Nanobody mutations against a bacterial CoA-binding protein

Target, a bacterial CoA-binding protein: MIEDDEALRKILQQVKKVAVIGIKDSSRGHEAAFTVPNYLAEHGYEIIPVNPSVDTALGKKAYDRIGEVPDKLDMVLIFRAPNNIPLHAAEVLEMENKPAVFWMQTGIRNMDAAHKLAKAGIQVVQDHCIYREHLRLIRE

Starting nanobody, numbered sequentially along the chain: QLQLVESGGGLVQAGGSLRLSCTASGSSPLMGWFRQGPGKEREFVAYIFSRSGRTYYADSVKGRFTISRDNAKNTLYLQMNSLKSEDTAVYYCAAPDVELGGNFVWGKGTRVTVSS

Co-folded model of the target and the binder:
Amino acid sequence: MIEDDEALRKILQQVKKVAVIGIKDSSRGHEAAFTVPNYLAEHGYEIIPVNPSVDTALGKKAYDRIGEVPDKLDMVLIFRAPNNIPLHAAEVLEMENKPAVFWMQTGIRNMDAAHKLAKAGIQVVQDHCIYREHLRLIRE
Amino acid sequence: QLQLVESGGGLVQAGGSLRLSCTASGSSPLMGWFRQGPGKEREFVAYIFSRSGRTYYADSVKGRFTISRDNAKNTLYLQMNSLKSEDTAVYYCAAPDVELGGNFVWGKGTRVTVSS
Repeated sequence: MIEDDEALRKILQQVKKVAVIGIKDSSRGHEAAFTVPNYLAEHGYEIIPVNPSVDTALGKKAYDRIGEVPDKLDMVLIFRAPNNIPLHAAEVLEMENKPAVFWMQTGIRNMDAAHKLAKAGIQVVQDHCIYREHLRLIRE
Repeated sequence: QLQLVESGGGLVQAGGSLRLSCTASGSSPLMGWFRQGPGKEREFVAYIFSRSGRTYYADSVKGRFTISRDNAKNTLYLQMNSLKSEDTAVYYCAAPDVELGGNFVWGKGTRVTVSS
């Protein structure tokens, strides 16, 4: 699993197109699942929203499932409870064009799913707040 | 932890105007206003982003409310015009806190009452 600061910095510098599973719209504007993707969008990341319960987020149509995203993704960022991770990992592993990075937010870890993703060549980050890491590691 | 203190609430007649202020103890990339009316859940009102200055508004307040900030004073404002009775609520200043993983910290709120 990726925990080294230089490795995390390289990920944050290299990714551009980020699909966010579990993104919220402004009706849930107090939640990290709204504020963190909005932070990333403000810092030059292209955010692709994925949540069957959301029609639009960040002014874009939200996809129901990650497998429906036509774009080649650099990262999949997860704001879902740990028990949902096996499903999302399986969906990612079935994609024709797999993302380079699978990032699980604070409090979200699943070692079995992480090992399966890593075996497929995907860099896995668990239990890290991408907002905190970006503030800490990326200077503007 | 980021601290937020609202002021400027009060009693105002329908059609009137009021300006709310929120002083923050530090910077945040996003600040906003929420409100909670009698018997209702807390709802989004407006956001402003520090870097871009981009703003977003709830449909119910578009064209009547303006969010802004004063970088020198580290202060967030909400200019409320053409006030209606349904705008009666406690208004909360809010911002994401990195120690809460991007979830909000909240101010204590300031009450706005719009009389007919």

All structures and binding effects here are computed predictions, so experiments might show something different.

1. Q: Following F104G, how does the binder compare with its parent sequence, the starting design? A: It is predicted to bind worse. Binder Phe104 rests against target Gly29, His30 and Thr35 and shares a backbone hydrogen bond with His30. Glycine leaves the binder without a reliable pose, suggesting that the ring anchors it.

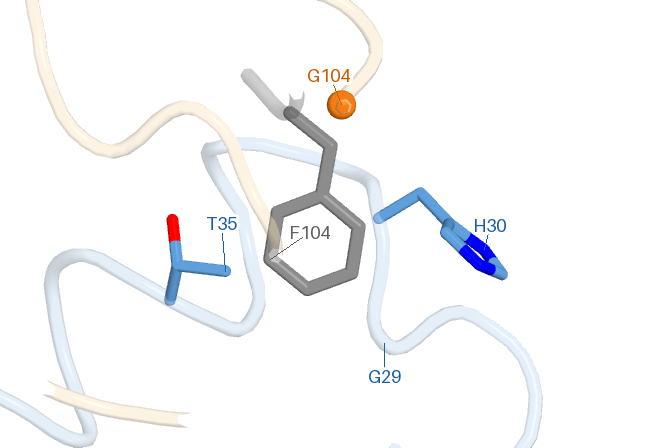
F104G, with the old side chain in gray, the new residue in orange and target Gly29, His30 and Thr35 in blue. The close-ups each come from a single predicted structure, whose polar contacts are dashed; the text counts only contacts that most of the models share.

2. Q: Is the V98W mutant a stronger binder than the parent sequence? A: No, it is modelled as weaker. Binder Val98 nestles against target Tyr131, Arg132 and Leu135. With tryptophan no convincing complex emerges, perhaps because the indole is too bulky for this helical patch.

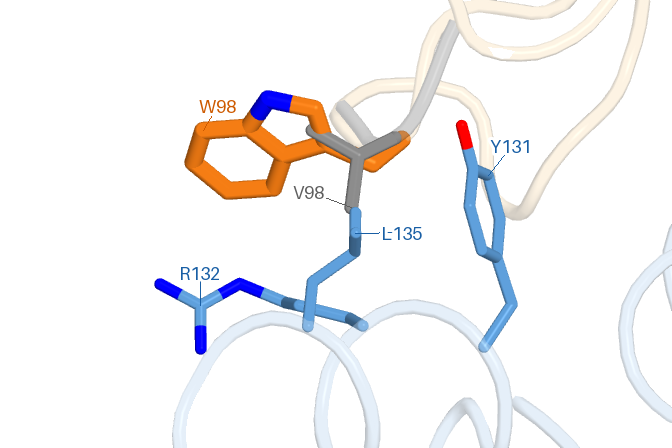
V98W beside target Tyr131, Arg132 and Leu135.

3. Q: Might F104Y make the nanobody a weaker binder? A: Yes, it is predicted to be weaker. Tyrosine adds only a hydroxyl, yet the binder's placement becomes uncertain. The site formed by target Gly29, His30 and Thr35 may lack the room or a polar partner for it.

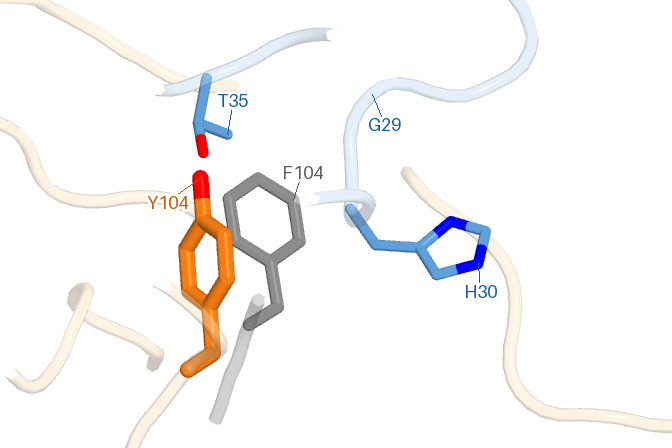
F104Y beside target Gly29, His30 and Thr35.

4. Q: Is P96Q likely to hurt the interaction? A: Yes, it is expected to hurt. Binder Pro96 sits against target Thr35, whereas the glutamine mutant finds no dependable pose. A longer, polar side chain may not fit there.

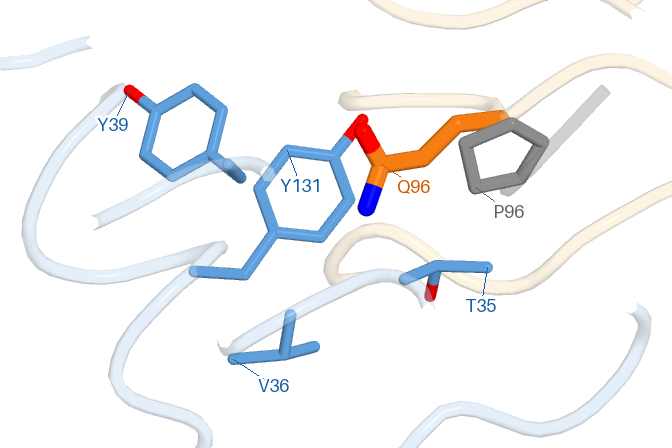
P96Q overlaid on the parent's pose, with target Thr35, Val36, Tyr39 and Tyr131.

5. Q: Does F49S sacrifice binding strength? A: No, predicted strength improves, and the mutation is kept. Binder Phe49 touches target Asn38 and Glu42, while serine touches only Glu42. That glutamate also gains packing from binder Arg51 and loses its salt bridge to binder Arg54. A small polar residue plausibly suits this polar helix face better than a hydrophobic ring.

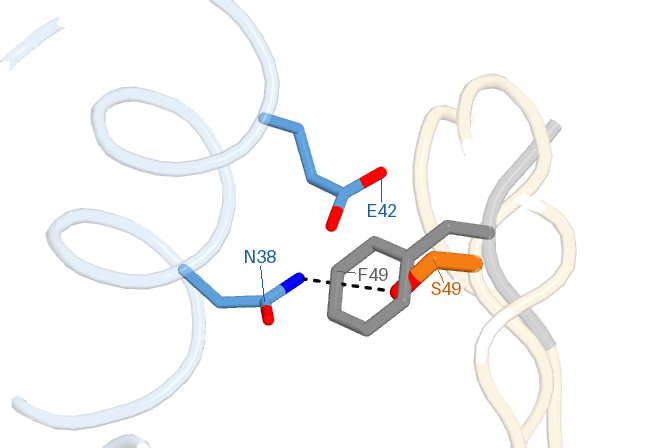
F49S beside target Asn38 and Glu42.

6. Q: Does binding rise after Y47H+G101D? A: Yes, predicted binding rises greatly, and both mutations are kept. Binder Tyr47 hydrogen-bonds to the backbone of target Gly29 and His30. Histidine bonds to target Ser26 instead, still touching target Phe34. Binder Gly101 only grazes the target, but aspartate hydrogen-bonds to its Thr106, contacts Cys129 and forms a salt bridge with Arg132. Binder Phe44 and Tyr56 gain contacts too. The new polar pairings probably help, though neither mutation can be credited alone.

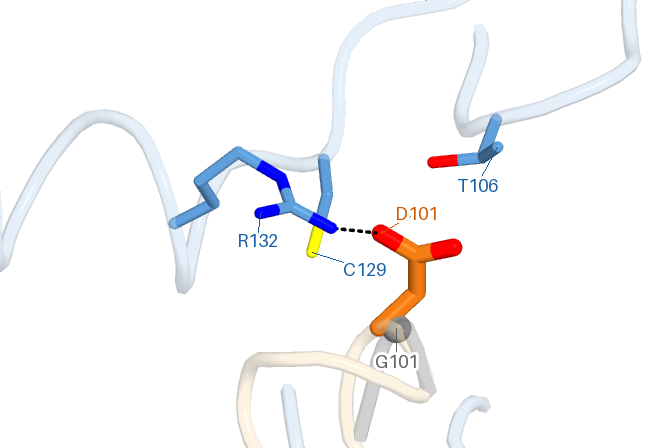
G101D beside target Thr106, Cys129 and Arg132.

7. Q: Following R51L, how does the binder compare with the parent sequence? A: It is predicted to bind far worse. Leucine still lies against target Glu42 and His43 but lacks arginine's hydrogen bond to the Glu42 backbone. Binder Asp101 also loses its bond to target Thr106. Packing alone seems insufficient at position 51.

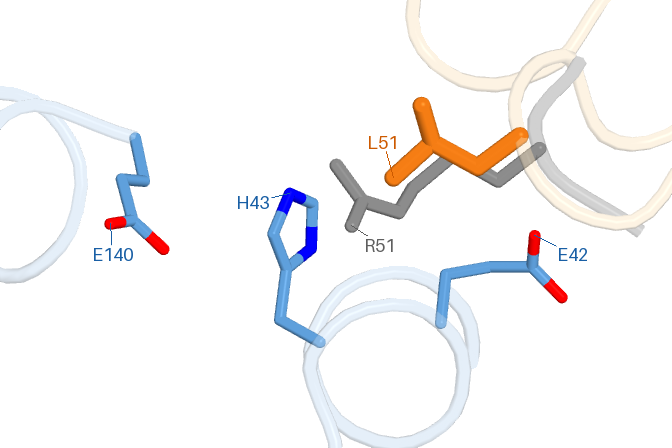
R51L beside target Glu42, His43 and Glu140.

8. Q: Is the S28T mutant a stronger binder than the parent sequence? A: Yes, it is modelled as stronger and becomes the new parent. Neither serine nor threonine makes lasting contact with the target, so the contacts do not explain the gain.

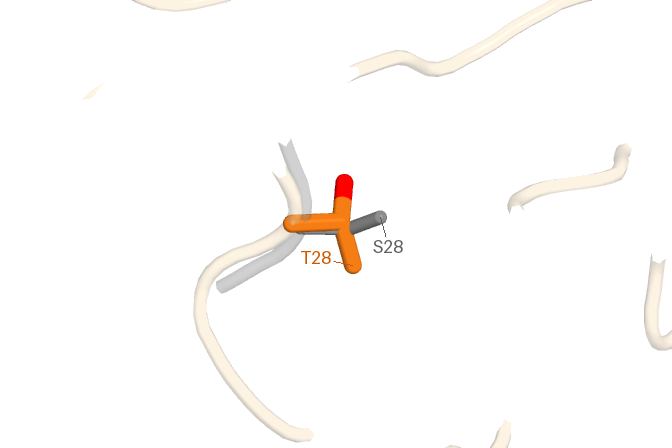
S28T, with no target residue near enough to draw.

9. Q: Might P96A make the nanobody a weaker binder? A: No, it is in fact predicted to be stronger, and alanine is carried forward. Like proline, it touches target Thr35. Elsewhere, binder His47 regains its hydrogen bond and packing with target Ser26, while binder Arg51 loses a backbone bond to target Glu42. The small residue may let the loop settle more comfortably.

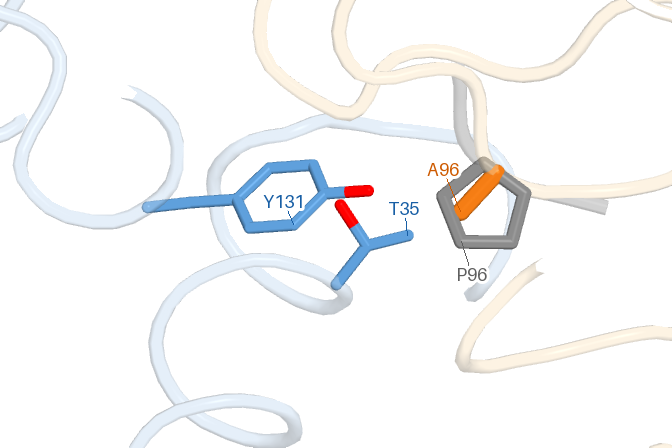
P96A beside target Thr35 and Tyr131.

10. Q: Is F104L likely to hurt the interaction? A: Yes, it is expected to hurt badly. Leucine is hydrophobic too, but yields no trustworthy pose. Since glycine and tyrosine also fall short, target Gly29, His30 and Thr35 appear to favor a flat, wholly nonpolar ring.

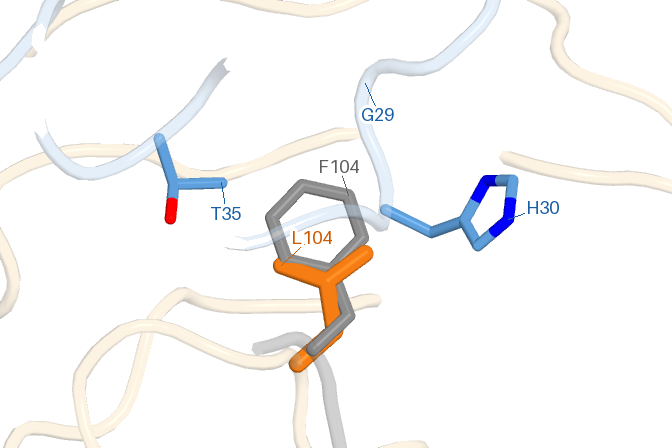
F104L beside target Gly29, His30 and Thr35.

11. Q: Does S52G sacrifice binding strength? A: Yes, much predicted strength is lost. Binder Ser52 hydrogen-bonds to target Glu42 through both backbone and hydroxyl, and glycine keeps only the backbone bond. Binder Ser49 and Arg51 gain bonds to that glutamate, but binder Phe44 loses contact with target Ser26 and Ser27, and binder His47 loses its bond to Ser26. The hydroxyl may help align the wider interface.

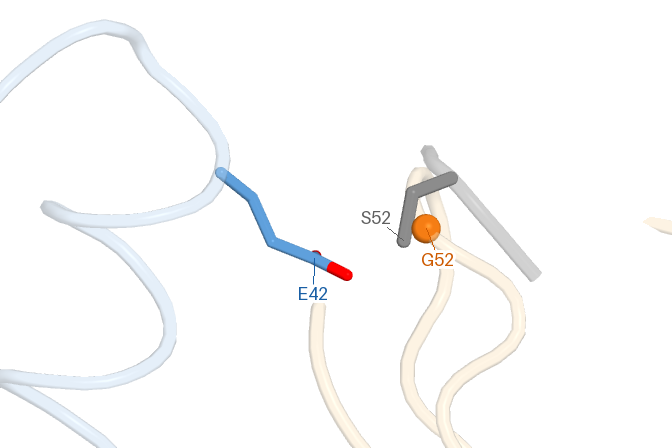
S52G beside target Glu42.

12. Q: Does binding rise after P29N? A: No, computed binding falls. Asparagine preserves binder Pro29's contacts with target Tyr39 and Tyr131 and even adds a hydrogen bond to Tyr131. The contacts do not explain the drop, though proline's rigid, nonpolar ring may suit these aromatic neighbors better.

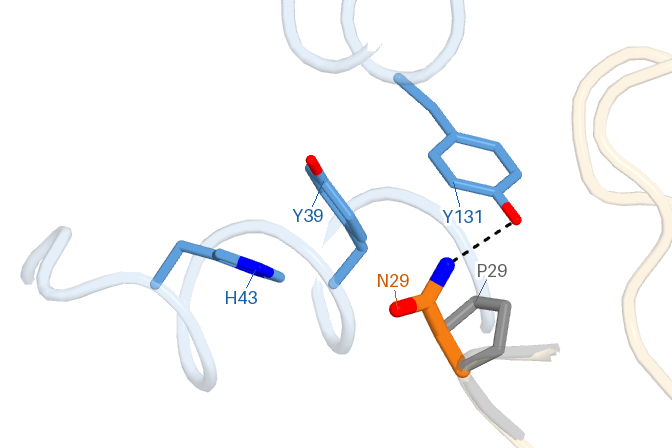
P29N beside target Tyr39, His43 and Tyr131.

13. Q: Following A96L, how does the binder compare with the parent sequence? A: It is predicted to bind far worse. Binder Ala96 fits against target Thr35, whereas leucine leaves the complex poorly defined. Together with the glutamine result, this suggests a size limit regardless of polarity.

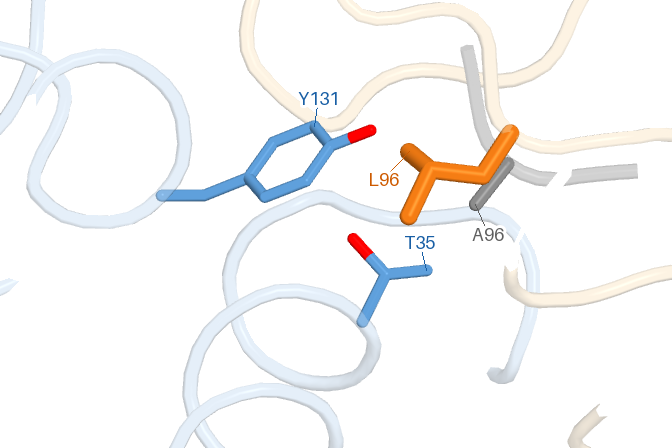
A96L beside target Thr35 and Tyr131.

14. Q: Is the S49N mutant a stronger binder than the parent sequence? A: No, it is modelled as about equivalent, so serine stays. Both residues hydrogen-bond to target Asn38 and touch Glu42, although the mutant loses the contacts between binder His47 and target Ser26. Either compact polar side chain seems acceptable.

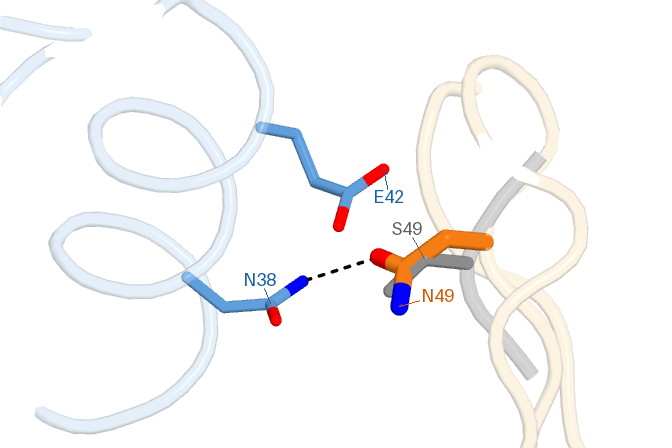
S49N beside target Asn38 and Glu42.

15. Q: Might L30V make the nanobody a weaker binder? A: Yes, it is predicted to be weaker. Binder Leu30 presses against target Phe34 and Thr35, while valine merely brushes target Asn38. Valine is probably too short to reach that patch.

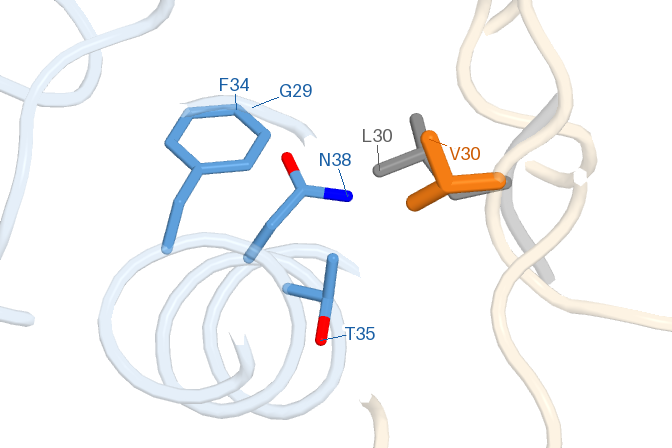
L30V beside target Gly29, Phe34, Thr35 and Asn38.

16. Q: Is H47Y+R51L likely to hurt the interaction? A: Yes, it is expected to hurt. Binder Tyr47 bonds to the backbone of target Ser26 and Gly29 but gives up histidine's contact with target Phe34. Binder Leu51 still touches target Glu42 and His43 and makes a backbone bond to Glu42, yet cannot form arginine's salt bridge with target Glu140. R51L is the likelier culprit, given its effect alone in an earlier parent.

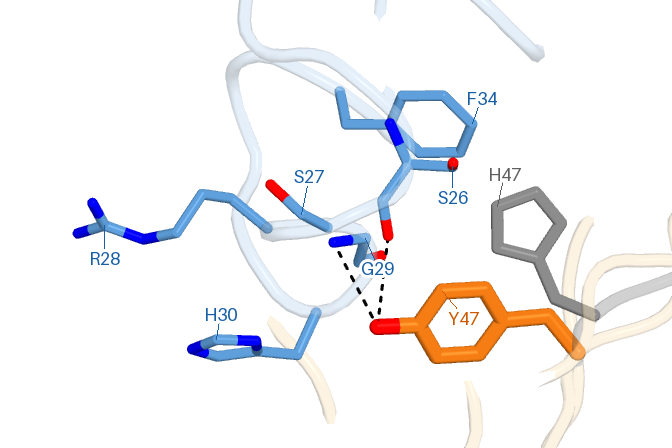
H47Y beside target Ser26, Gly29, His30 and Phe34.

17. Q: Does L30N+D97L sacrifice binding strength? A: Yes, predicted strength drops sharply. Binder Asn30 hydrogen-bonds to target Asn38 and the Thr35 backbone but loses leucine's contact with target Phe34. Binder residue 97 only skims target Tyr131 either way. Among other shifts, binder His47 lets go of target Ser26. Lost hydrophobic packing or a reshaped loop could be responsible, and the two mutations' effects cannot be separated.

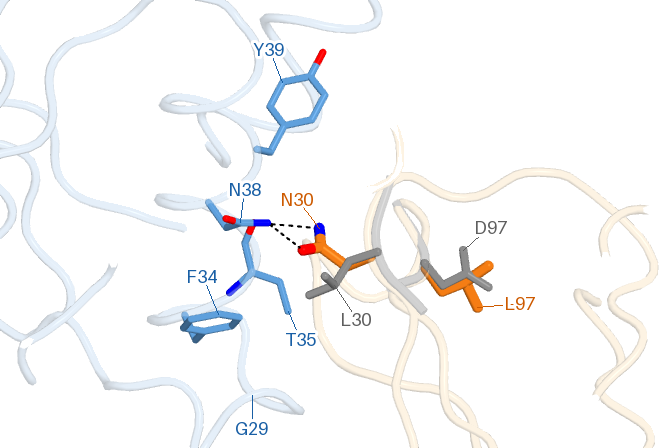
L30N+D97L beside target Phe34, Thr35, Asn38 and Tyr39.

18. Q: Does binding rise after S49R+R51H? A: No, computed binding falls steeply. In the parent, binder Ser49 and Arg51 together engage target Asn38, Glu42, His43 and Glu140, but the mutant cannot be placed reliably. Arginine may crowd position 49, and the shorter, mostly neutral histidine may miss Glu140, though neither is tested alone.

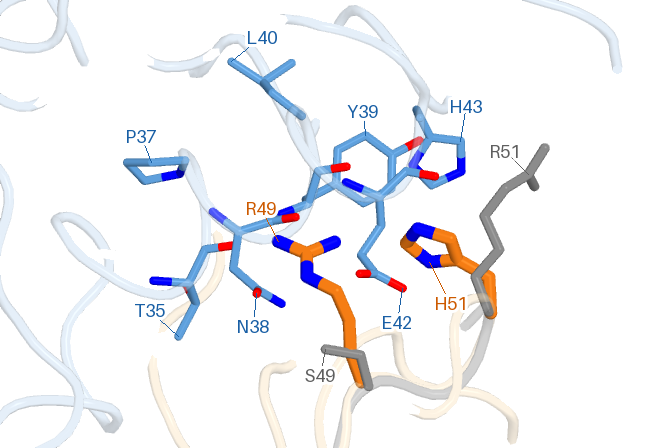
S49R+R51H overlaid on the parent's pose, with target Asn38, Tyr39, Glu42 and His43.

The best design carries S28T+Y47H+F49S+P96A+G101D. It is predicted to bind far better than the starting nanobody, with a confidently modelled interface.

Final sequence: QLQLVESGGGLVQAGGSLRLSCTASGSTPLMGWFRQGPGKEREFVAHISSRSGRTYYADSVKGRFTISRDNAKNTLYLQMNSLKSEDTAVYYCAAADVELDGNFVWGKGTRVTVSS

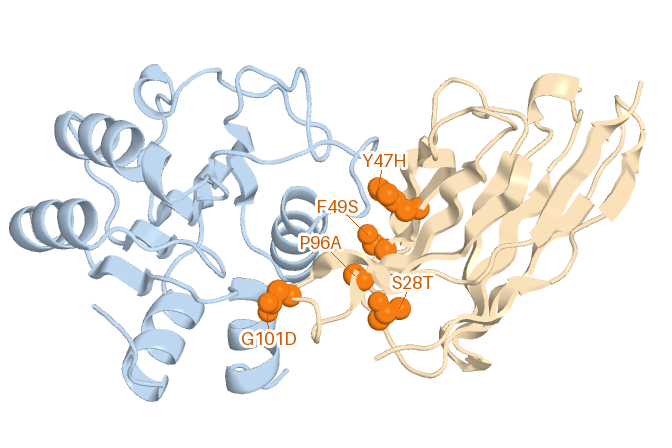
The final complex, with the target in pale blue, the binder in pale orange and side chains that differ from the start as orange spheres.

Against this target, the predictions favor closely fitted nonpolar anchors: binder Phe104 on target Gly29, His30 and Thr35; binder Leu30 on target Phe34 and Thr35; binder Pro29 on target Tyr39 and Tyr131; and binder Val98 on target Tyr131, Arg132 and Leu135. Binder position 96 does best with a small alanine, and threonine is preferred at 28 for reasons the contacts leave open.

They also favor matched polar partners. Around target Asn38, Glu42 and Glu140, that means serine or asparagine at binder position 49, arginine at 51 and serine at 52. Binder His47 and Asp101, favored as a pair, reach target Ser26 and Arg132 respectively.

The predictions argue against bulk at binder positions 49, 96 and 98, swapping out Phe104, shortening Leu30, and removing the charge of Arg51 or the hydroxyl of Ser52. Extra hydrogen bonds do not by themselves justify replacing a nonpolar anchor, as the mutants with asparagine at 29 or 30 suggest.